Researcher: The target is a C-methyltransferase domain-containing protein from Candidatus Melainabacteria: MYKTKEEILDYLRKTGFQKRLDKLIKKYKGQKVIIYGGGGIFFETILENYDLSGFNIIGLSDIRFKDNEEYKGFKTFAPASIKAQNPDVVLIATLESAIIEDYFEDELFPEHGKFKYEPFVQTSFIELIKALF

The starting nanobody, numbered sequentially along its chain, is: QVQLQESGGGLVQAGGSLRLSCAASGSKISFLMMGWYRQAPGKEREQVAGIVGKDKTYYADSVKGRFTISRDNDTVYLQMNSLKPEDTAVYYCAAIEFDLYLGIFIDTYWGQGTQVTVSS

This is the structural model for those sequences.
């Protein structure tokens, strides 16, 4: 479910992602942003269909990424290195951020320190359950 | 492969309580969105409750305040209090696996169902 770029794009349009994007760009204007989930098809779909130039994206992170590499023109960081980059916010670019938030809180933060995070995609849990079940 | 095993169904009088359990294996439960559905004879399957991560929960309006979904390690529970005859149904555990590498939900898994019967 939500396995193709076309399905993901339809979901983003249906849930009003453009309005969310506009709000986040305004909120974090001039601030250092890291995108988490940057190696996934969900973020790739966003990148291909929406203008992110209003953000100061200093890099991407993902469980698959290593430090000092490049993906889609962005510098990459391993999750363990996010705190060291001193981002003002980490935006979570996945369909459901709660799973990633738990990973941050339970596994990443105890060892590497805390950073601010916020969902890039704001998902109605009711709509998500209906779409997935 | 995620595997789901339900238990805890049965016969209970109205006003009583039951606790359903759904044991998940084959993936870390923290990477699953899990829920309970129910289907009564002649009716459509309906969502009852869901949980994702540690504590993000959903309840159908018909069960709010009476049912509580929770999780502990590899098991999701549905505590059902103040049961009514209209709660009579087969209850199914369902899970959707979140792929941490793709950042999307990929596969849906269903339990076999457990009968809950509430007598007046």
């Amino acid at each position: 479910m939500y396995k193709t770029k076309e399905e993901i794009l339809d979901y983003l349009r249906k849930t009003g992602f453009q309005k969310r994007l506009d709000k986040l760009i305004k909120k974090y204007k001039g601030q250092k942003v890291i995108i988490y989930g940057g190696g996934g098809i969900f973020f790739e779909t966003i990148l291909e269909n929406y203008d992110l130039s209003g953000f100061n994206i200093i890099g991407l992170s993902d469980i698959r990424f290593k430090d000092n590499e490049e993906y889609k023109g962005f510098k990459t960081f391993a999750p363990a290195s996010i705190k060291a980059q001193n981002p003002d916010v980490v935006l979570i670019a996945t369909l459901e951020s709660a799973i990633i938030e738990d990973y941050f809180e339970d596994e990443l933060f105890p060892e590497h320190g805390k950073f601010k995070y916020e969902p890039f995609v704001q998902t109605s849990f009711i709509e998500l359950i209906k779409a997935l079940f | 492969q995620v595997q789901l095993q339900e238990s805890g169904g049965g016969l209970v009088q109205a006003g009583g309580s039951l606790r359903l359990s759904c044991a998940a294996s084959g993936s870390k439960i923290s990477f699953l969105m899990m829920g309970w559905y129910r289907q009564a004879p002649g009716k459509e399957r309906e969502q009852v409750a869901g949980i994702v991560g540690k504590d993000k929960t959903y309840y159908a309006d018909s069960v709010k305040g009476r049912f509580t979904i929770s999780r502990d390690n590899d098991t999701v529970y549905l505590q059902m209090n103040s049961l009514k005859p209209e709660d009579t149904a087969v209850y199914y555990c369902a899970a959707i696996e979140f792929d941490l590498y793709l950042g999307i939900f990929i596969d849906t898994y269903w339990g076999q169902g457990t009968q809950v019967t509430v007598s007046s």

Modeller: Every structure and effect I describe is a computed prediction, and none is measured.

Researcher: Tell me whether Y58R, A94M and L102W together affect binding.

Modeller: They seem to: predicted binding weakens. The binder's CDR2 residue Y58 lies against target F125, I126 and I129, a hydrophobic patch that may suit arginine poorly. In CDR3, A94 meets target F133, and L102 grazes target G40, I41 and R64. The candidate cannot be placed reliably, so its contacts offer no explanation.

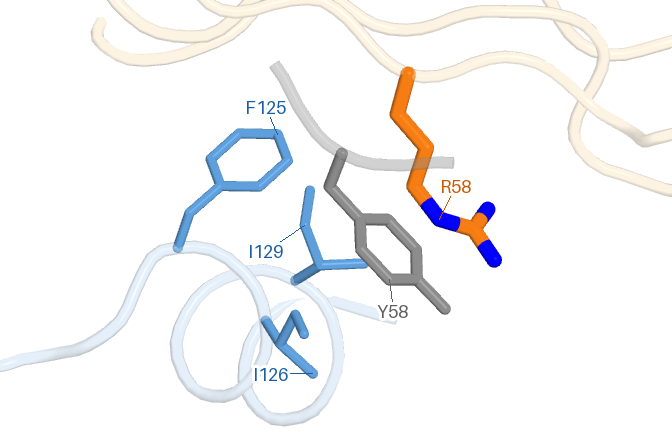
Y58R beside target F125, I126 and I129, with the old side chain gray, the new one orange and target residues blue. Here and below, any dashes link polar atoms that lie close in one sampled model; the text goes by what most predictions agree on, which may be fewer bonds.

Researcher: Identify the impact of A95L, F98M and I104N, all in CDR3.

Modeller: Predicted binding strength is about the same. Binder M98 keeps target I99 but loses T94 and I100, N104 trades target K3 for faint contacts nearby, and L95 makes no consistent contact. A new hydrogen bond from binder Y58 to target E96 may offset the losses. The baseline stays.

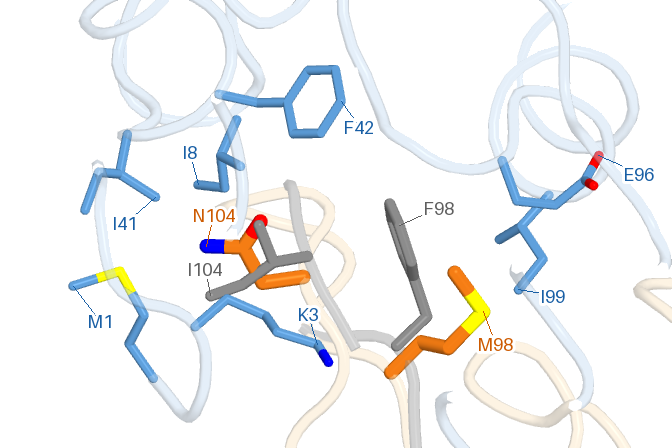
F98M and I104N with target K3, I41, F42 and I99.

Researcher: Do F31D and I51E favour binding or disfavour it?

Modeller: Neither, the prediction suggests. In CDR1, D31 retains only a trace of the phenylalanine's contact with target I99, while E51 in CDR2 brushes target F125. Binder G103 gains a backbone hydrogen bond to target L95. The ring at 31 looks dispensable, but neither mutation is kept.

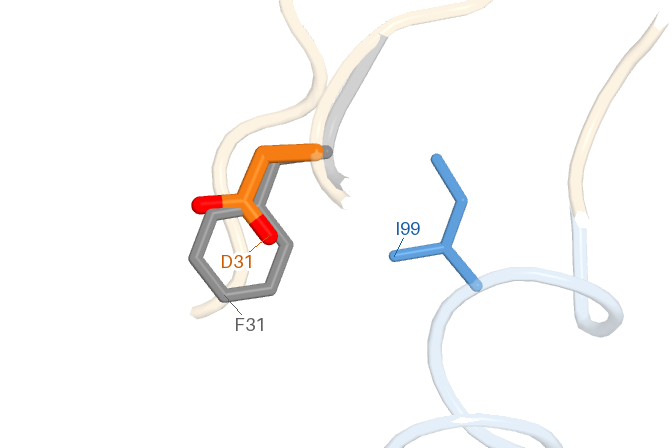
F31D beside target I99.

Researcher: What are F31R, Y101G and L102A likely to do to binding?

Modeller: Likely enhance it, and this becomes the baseline. Binder R31 exchanges contact with target I99 for a salt bridge to E107. G101 gives up the tyrosine's packing against target I63 and R64 but keeps its backbone hydrogen bond to R64. Binder G103 bonds to target L95 here too. The charge pair and a slimmer CDR3 could both contribute.

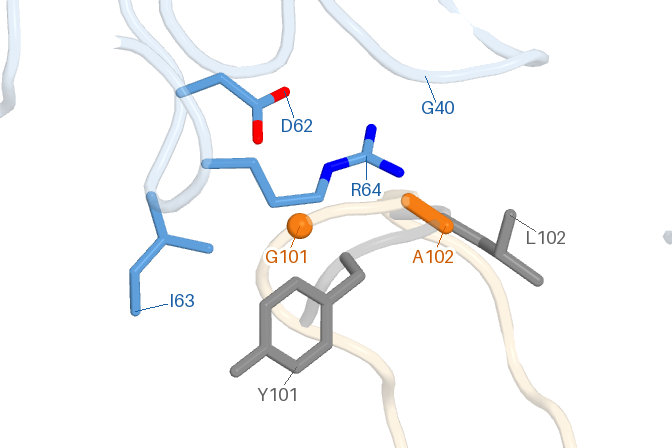
Y101G and L102A near target G40, I63 and R64.

Researcher: Tell me whether Y58M and I106T affect binding.

Modeller: They appear to: predicted binding improves, and both are carried forward. Binder M58 stays against target F125 and I129 but loses I126, while T106 in CDR3 preserves the backbone hydrogen bond to target K3. Methionine suits a greasy patch, but the contacts don't explain the gain.

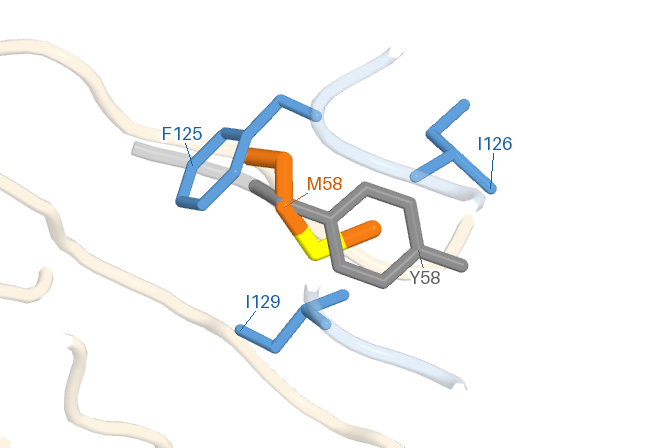
Y58M with target F125, I126 and I129.

Researcher: Identify the impact of F98I and G101L.

Modeller: Predicted binding strength decreases. Binder F98 spans target T94, E96, I99 and I100, whereas isoleucine reaches only I99. L101 adds packing against target R64, but binder R31 loses its salt bridge. The reduced coverage and missing charge pair may outweigh that addition.

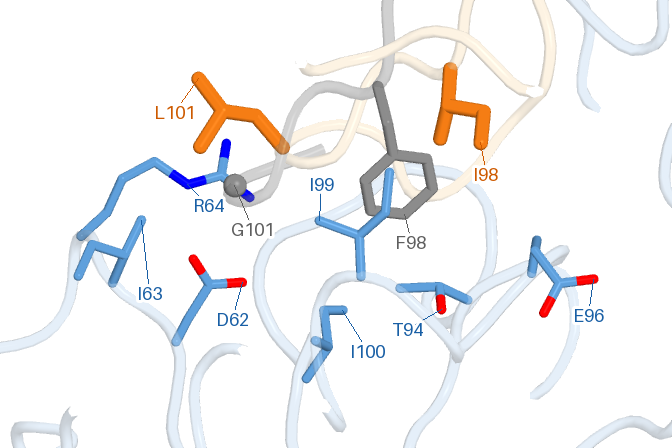
G101L and F98I with target R64, T94, E96, I99 and I100.

Researcher: Do S30R, L32D and G53A favour binding or disfavour it?

Modeller: They are predicted to disfavour it. In CDR1, R30 only skims target E107, and D32 loses the leucine's light touch on target I99. In CDR2, A53 settles against target A98 and I99. Binder T106 loses its bond to target K3, so the mutations may shift the fit elsewhere.

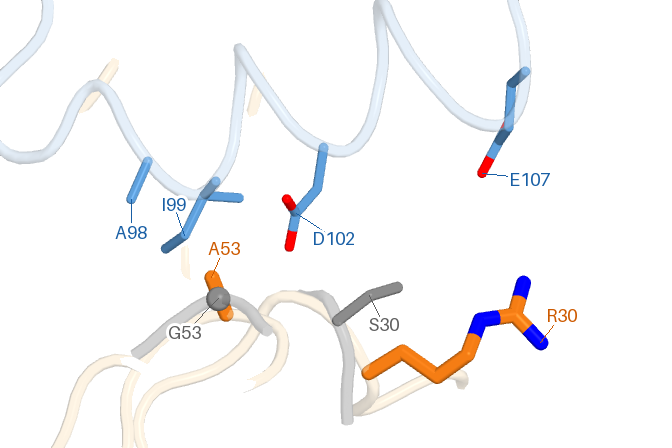
G53A and S30R near target A98, I99, D102 and E107.

Researcher: What are L100M and T108S likely to do?

Modeller: Likely enhance binding, and both join the baseline. Binder residue 100 moves from target I63 to the helical I100 and Y103, while S108 remains peripheral. Binder A102 gains backbone hydrogen bonds with target I41 and F42. The flexible methionine may let CDR3 seat better, though its effect isn't isolated.

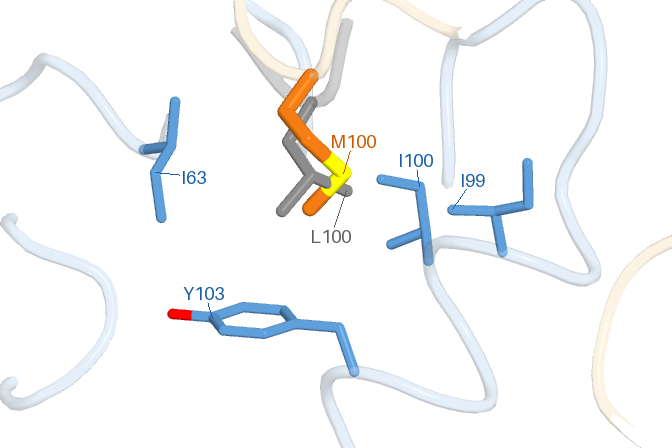
L100M among target I63, I99, I100 and Y103.

Researcher: Tell me whether V52L and I96L affect binding.

Modeller: They seem to: modelled binding weakens. In CDR2, L52 keeps target E96, I99 and F125 and adds A98. In CDR3, L96 still meets target L132 and F133. Nothing in those contacts explains the decline, though side-chain shape might matter.

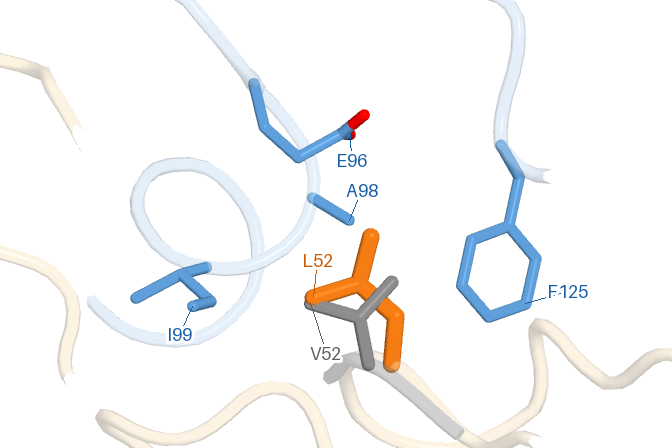
V52L with target E96, A98, I99 and F125.

Researcher: Identify the impact of A95Y and G103K.

Modeller: Predicted binding strength falls sharply. Binder K103 reaches target G37 and T94 and forms a salt bridge with D62, but the glycine's backbone bond to target L95 disappears, as does binder A102's bond to target I41. Y95 finds no lasting partner. I infer that the salt bridge cannot compensate for disturbing the loop.

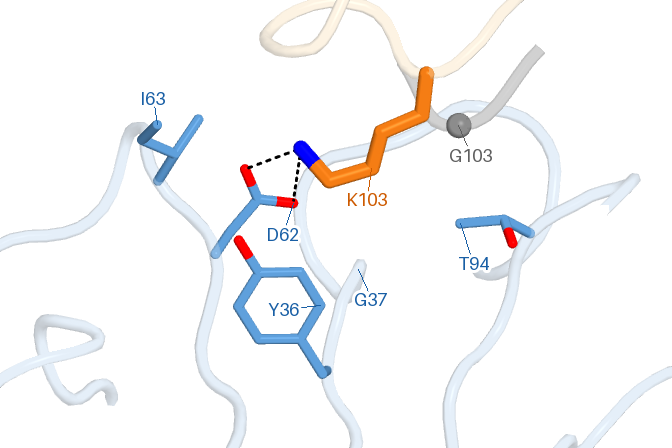
G103K near target G37, D62 and T94.

Researcher: Do M33A and A102L favour binding or disfavour it?

Modeller: The prediction is that they disfavour it. M33 in CDR1 lies against target F125, I129 and L132, and alanine loses them all, probably leaving a hydrophobic gap. Binder L102 keeps the backbone bond to target I41 but drops the one to F42.

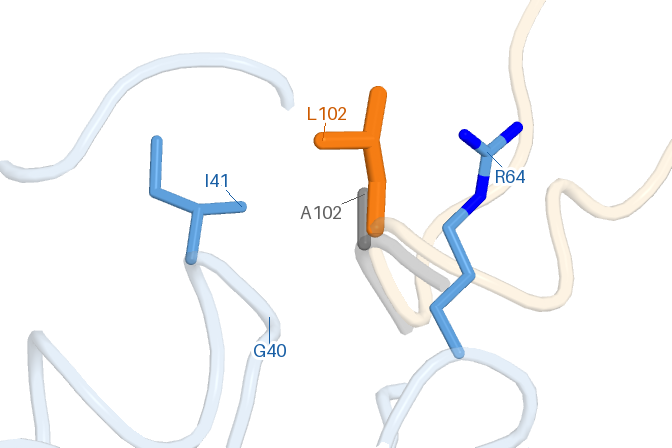
A102L beside target G40, I41 and R64.

Researcher: What are M34I, M58Y and G101E likely to do?

Modeller: Likely diminish binding. Binder I34 makes no consistent contact, and the restored Y58 meets target F125 and I126 just as methionine now does. E101 adds packing against target I63 and R64, but its neighbour A102 loses its backbone bonds to target I41 and F42, which may be the greater cost.

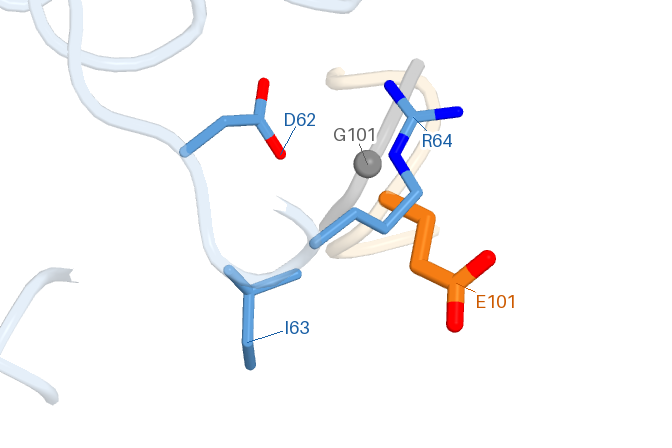
G101E with target D62, I63 and R64.

Researcher: Tell me whether I104S and F105G affect binding.

Modeller: They seem to: predicted binding weakens greatly. In the baseline, binder I104 nestles against target K3, I8, I41 and F42, and F105 against target L95, E96, I99 and L132. Serine offers a hydrogen bond to the backbone of target Y2, and glycine only glancing contacts. Losing so much hydrophobic burial is the probable cause.

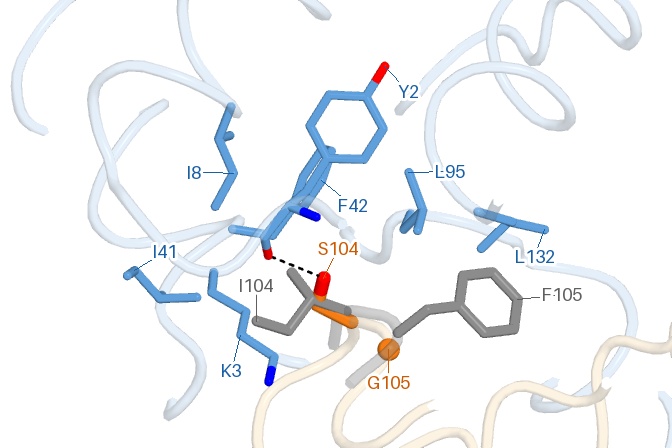
I104S and F105G with target Y2, I8, I41, F42, L95 and L132.

Researcher: Identify the impact of A102P and I104N.

Modeller: Predicted binding strength decreases. Proline lacks an amide hydrogen, and binder P102 loses the backbone bonds to target I41 and F42. N104 swaps hydrophobic packing for a bond to target Y2, and binder G103 and T106 lose their bonds too. I104N appeared in an earlier neutral candidate, so either proline is responsible or isoleucine matters more in the current loop.

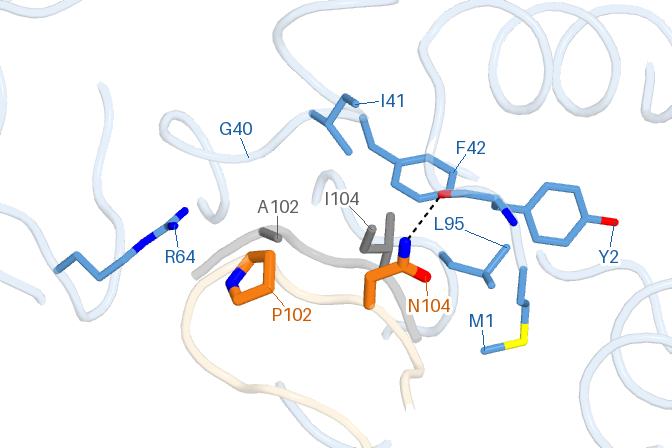
I104N and A102P near target Y2, G40, I41, F42 and R64.

Researcher: Do V52T, F98L and S108I favour binding or disfavour it?

Modeller: They strongly disfavour it in the prediction. Binder T52 loses valine's hold on target E96, I99 and F125, perhaps because a hydroxyl suits that largely nonpolar spot poorly. L98 loses target T94, and I108 merely grazes target L132. Binder A94 and I96 also lose target F133, so the disruption is widespread.

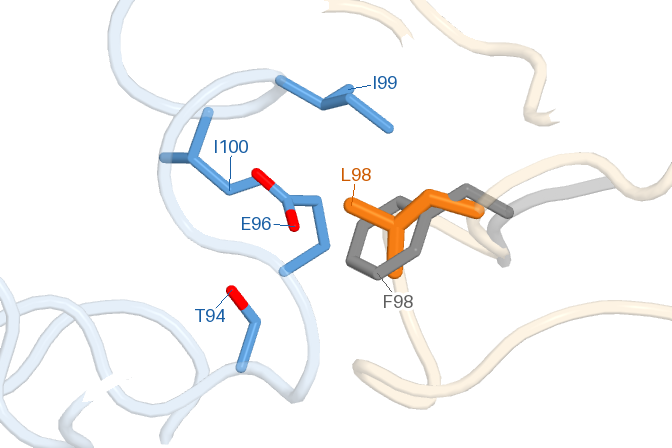
F98L with target T94, E96, I99 and I100.

Researcher: What are S30N, A102L and F105M likely to do?

Modeller: Likely diminish binding a great deal. Binder N30 hydrogen-bonds to target E107, but R31's salt bridge there is lost. L102 forfeits the backbone bonds to target I41 and F42. M105 reaches target L128 while losing I99 and L132, which suggests it cannot fill the space like the ring.

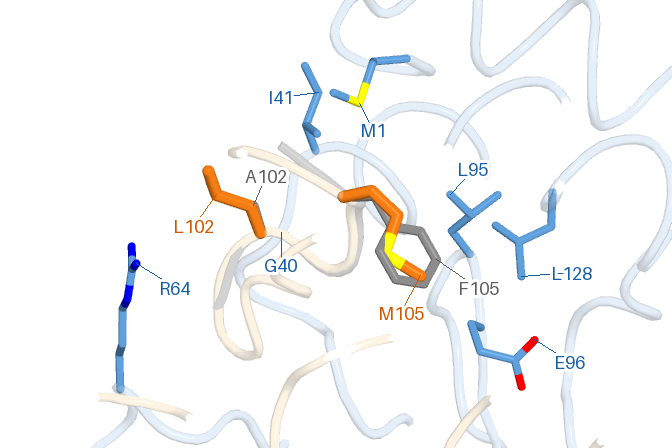
F105M and A102L with target I41, R64, L95, E96 and L128.

Researcher: Tell me whether F105T and D107E affect binding.

Modeller: They appear to: predicted binding weakens markedly. Binder T105 retains only target L95, while E107, like the aspartate, scarcely reaches target K3. Binder M33 also loses target F125 and I129. Every candidate replacing F105 fares much worse, which points to the ring, although other mutations always accompany the change.

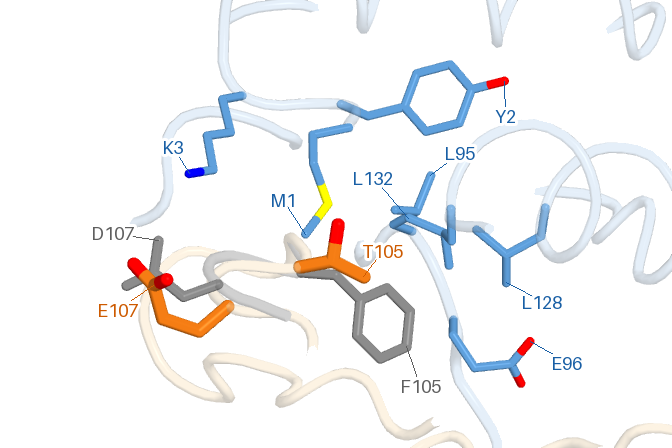
F105T and D107E near target K3, L95, E96 and L132.

Researcher: Which design comes out best?

Modeller: The baseline carrying F31R, Y58M, L100M, Y101G, L102A, I106T and T108S. It is predicted to bind far better than the start, with a confidently modelled interface: QVQLQESGGGLVQAGGSLRLSCAASGSKISRLMMGWYRQAPGKEREQVAGIVGKDKTMYADSVKGRFTISRDNDTVYLQMNSLKPEDTAVYYCAAIEFDMGAGIFTDSYWGQGTQVTVSS

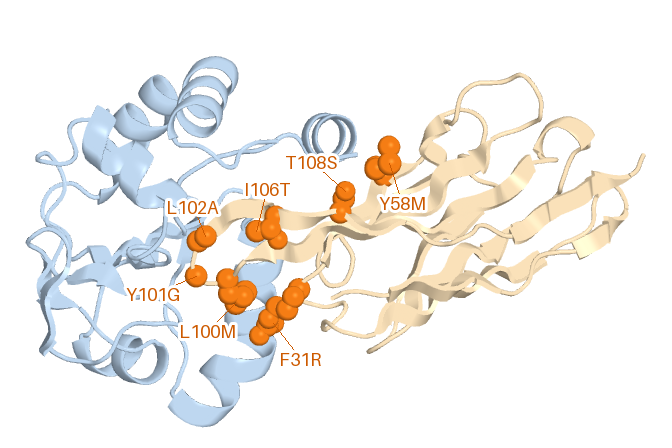
The final complex, with the target pale blue, the binder pale orange and side chains that differ from the start as orange spheres.

Researcher: What does this target want from a binder?

Modeller: The predictions favour hydrophobic coverage of target L95, I99, F125, I129, L132 and F133. The binder supplies it with aromatic F105 and F98, flexible M33 and M58, and compact V52 and I96, while framework Y37 and W110 flank target F133. Binder M100 covers target I100 and Y103, and I104 covers target I8, I41 and F42.

They also favour small residues at binder 101 to 103, whose backbone bonds to target R64, I41, F42 and L95, with T106 bonding to target K3. Positive charges meet the acidic helix: binder R31 pairs with target E107, K54 with target D106, and K56 with target E96.

Since mutations come in groups, each individual preference is an inference. On that basis, avoid replacing binder F105, shrinking M33, making 52 or 104 polar, or putting bulk or proline into 101 to 103, even for an extra side-chain contact.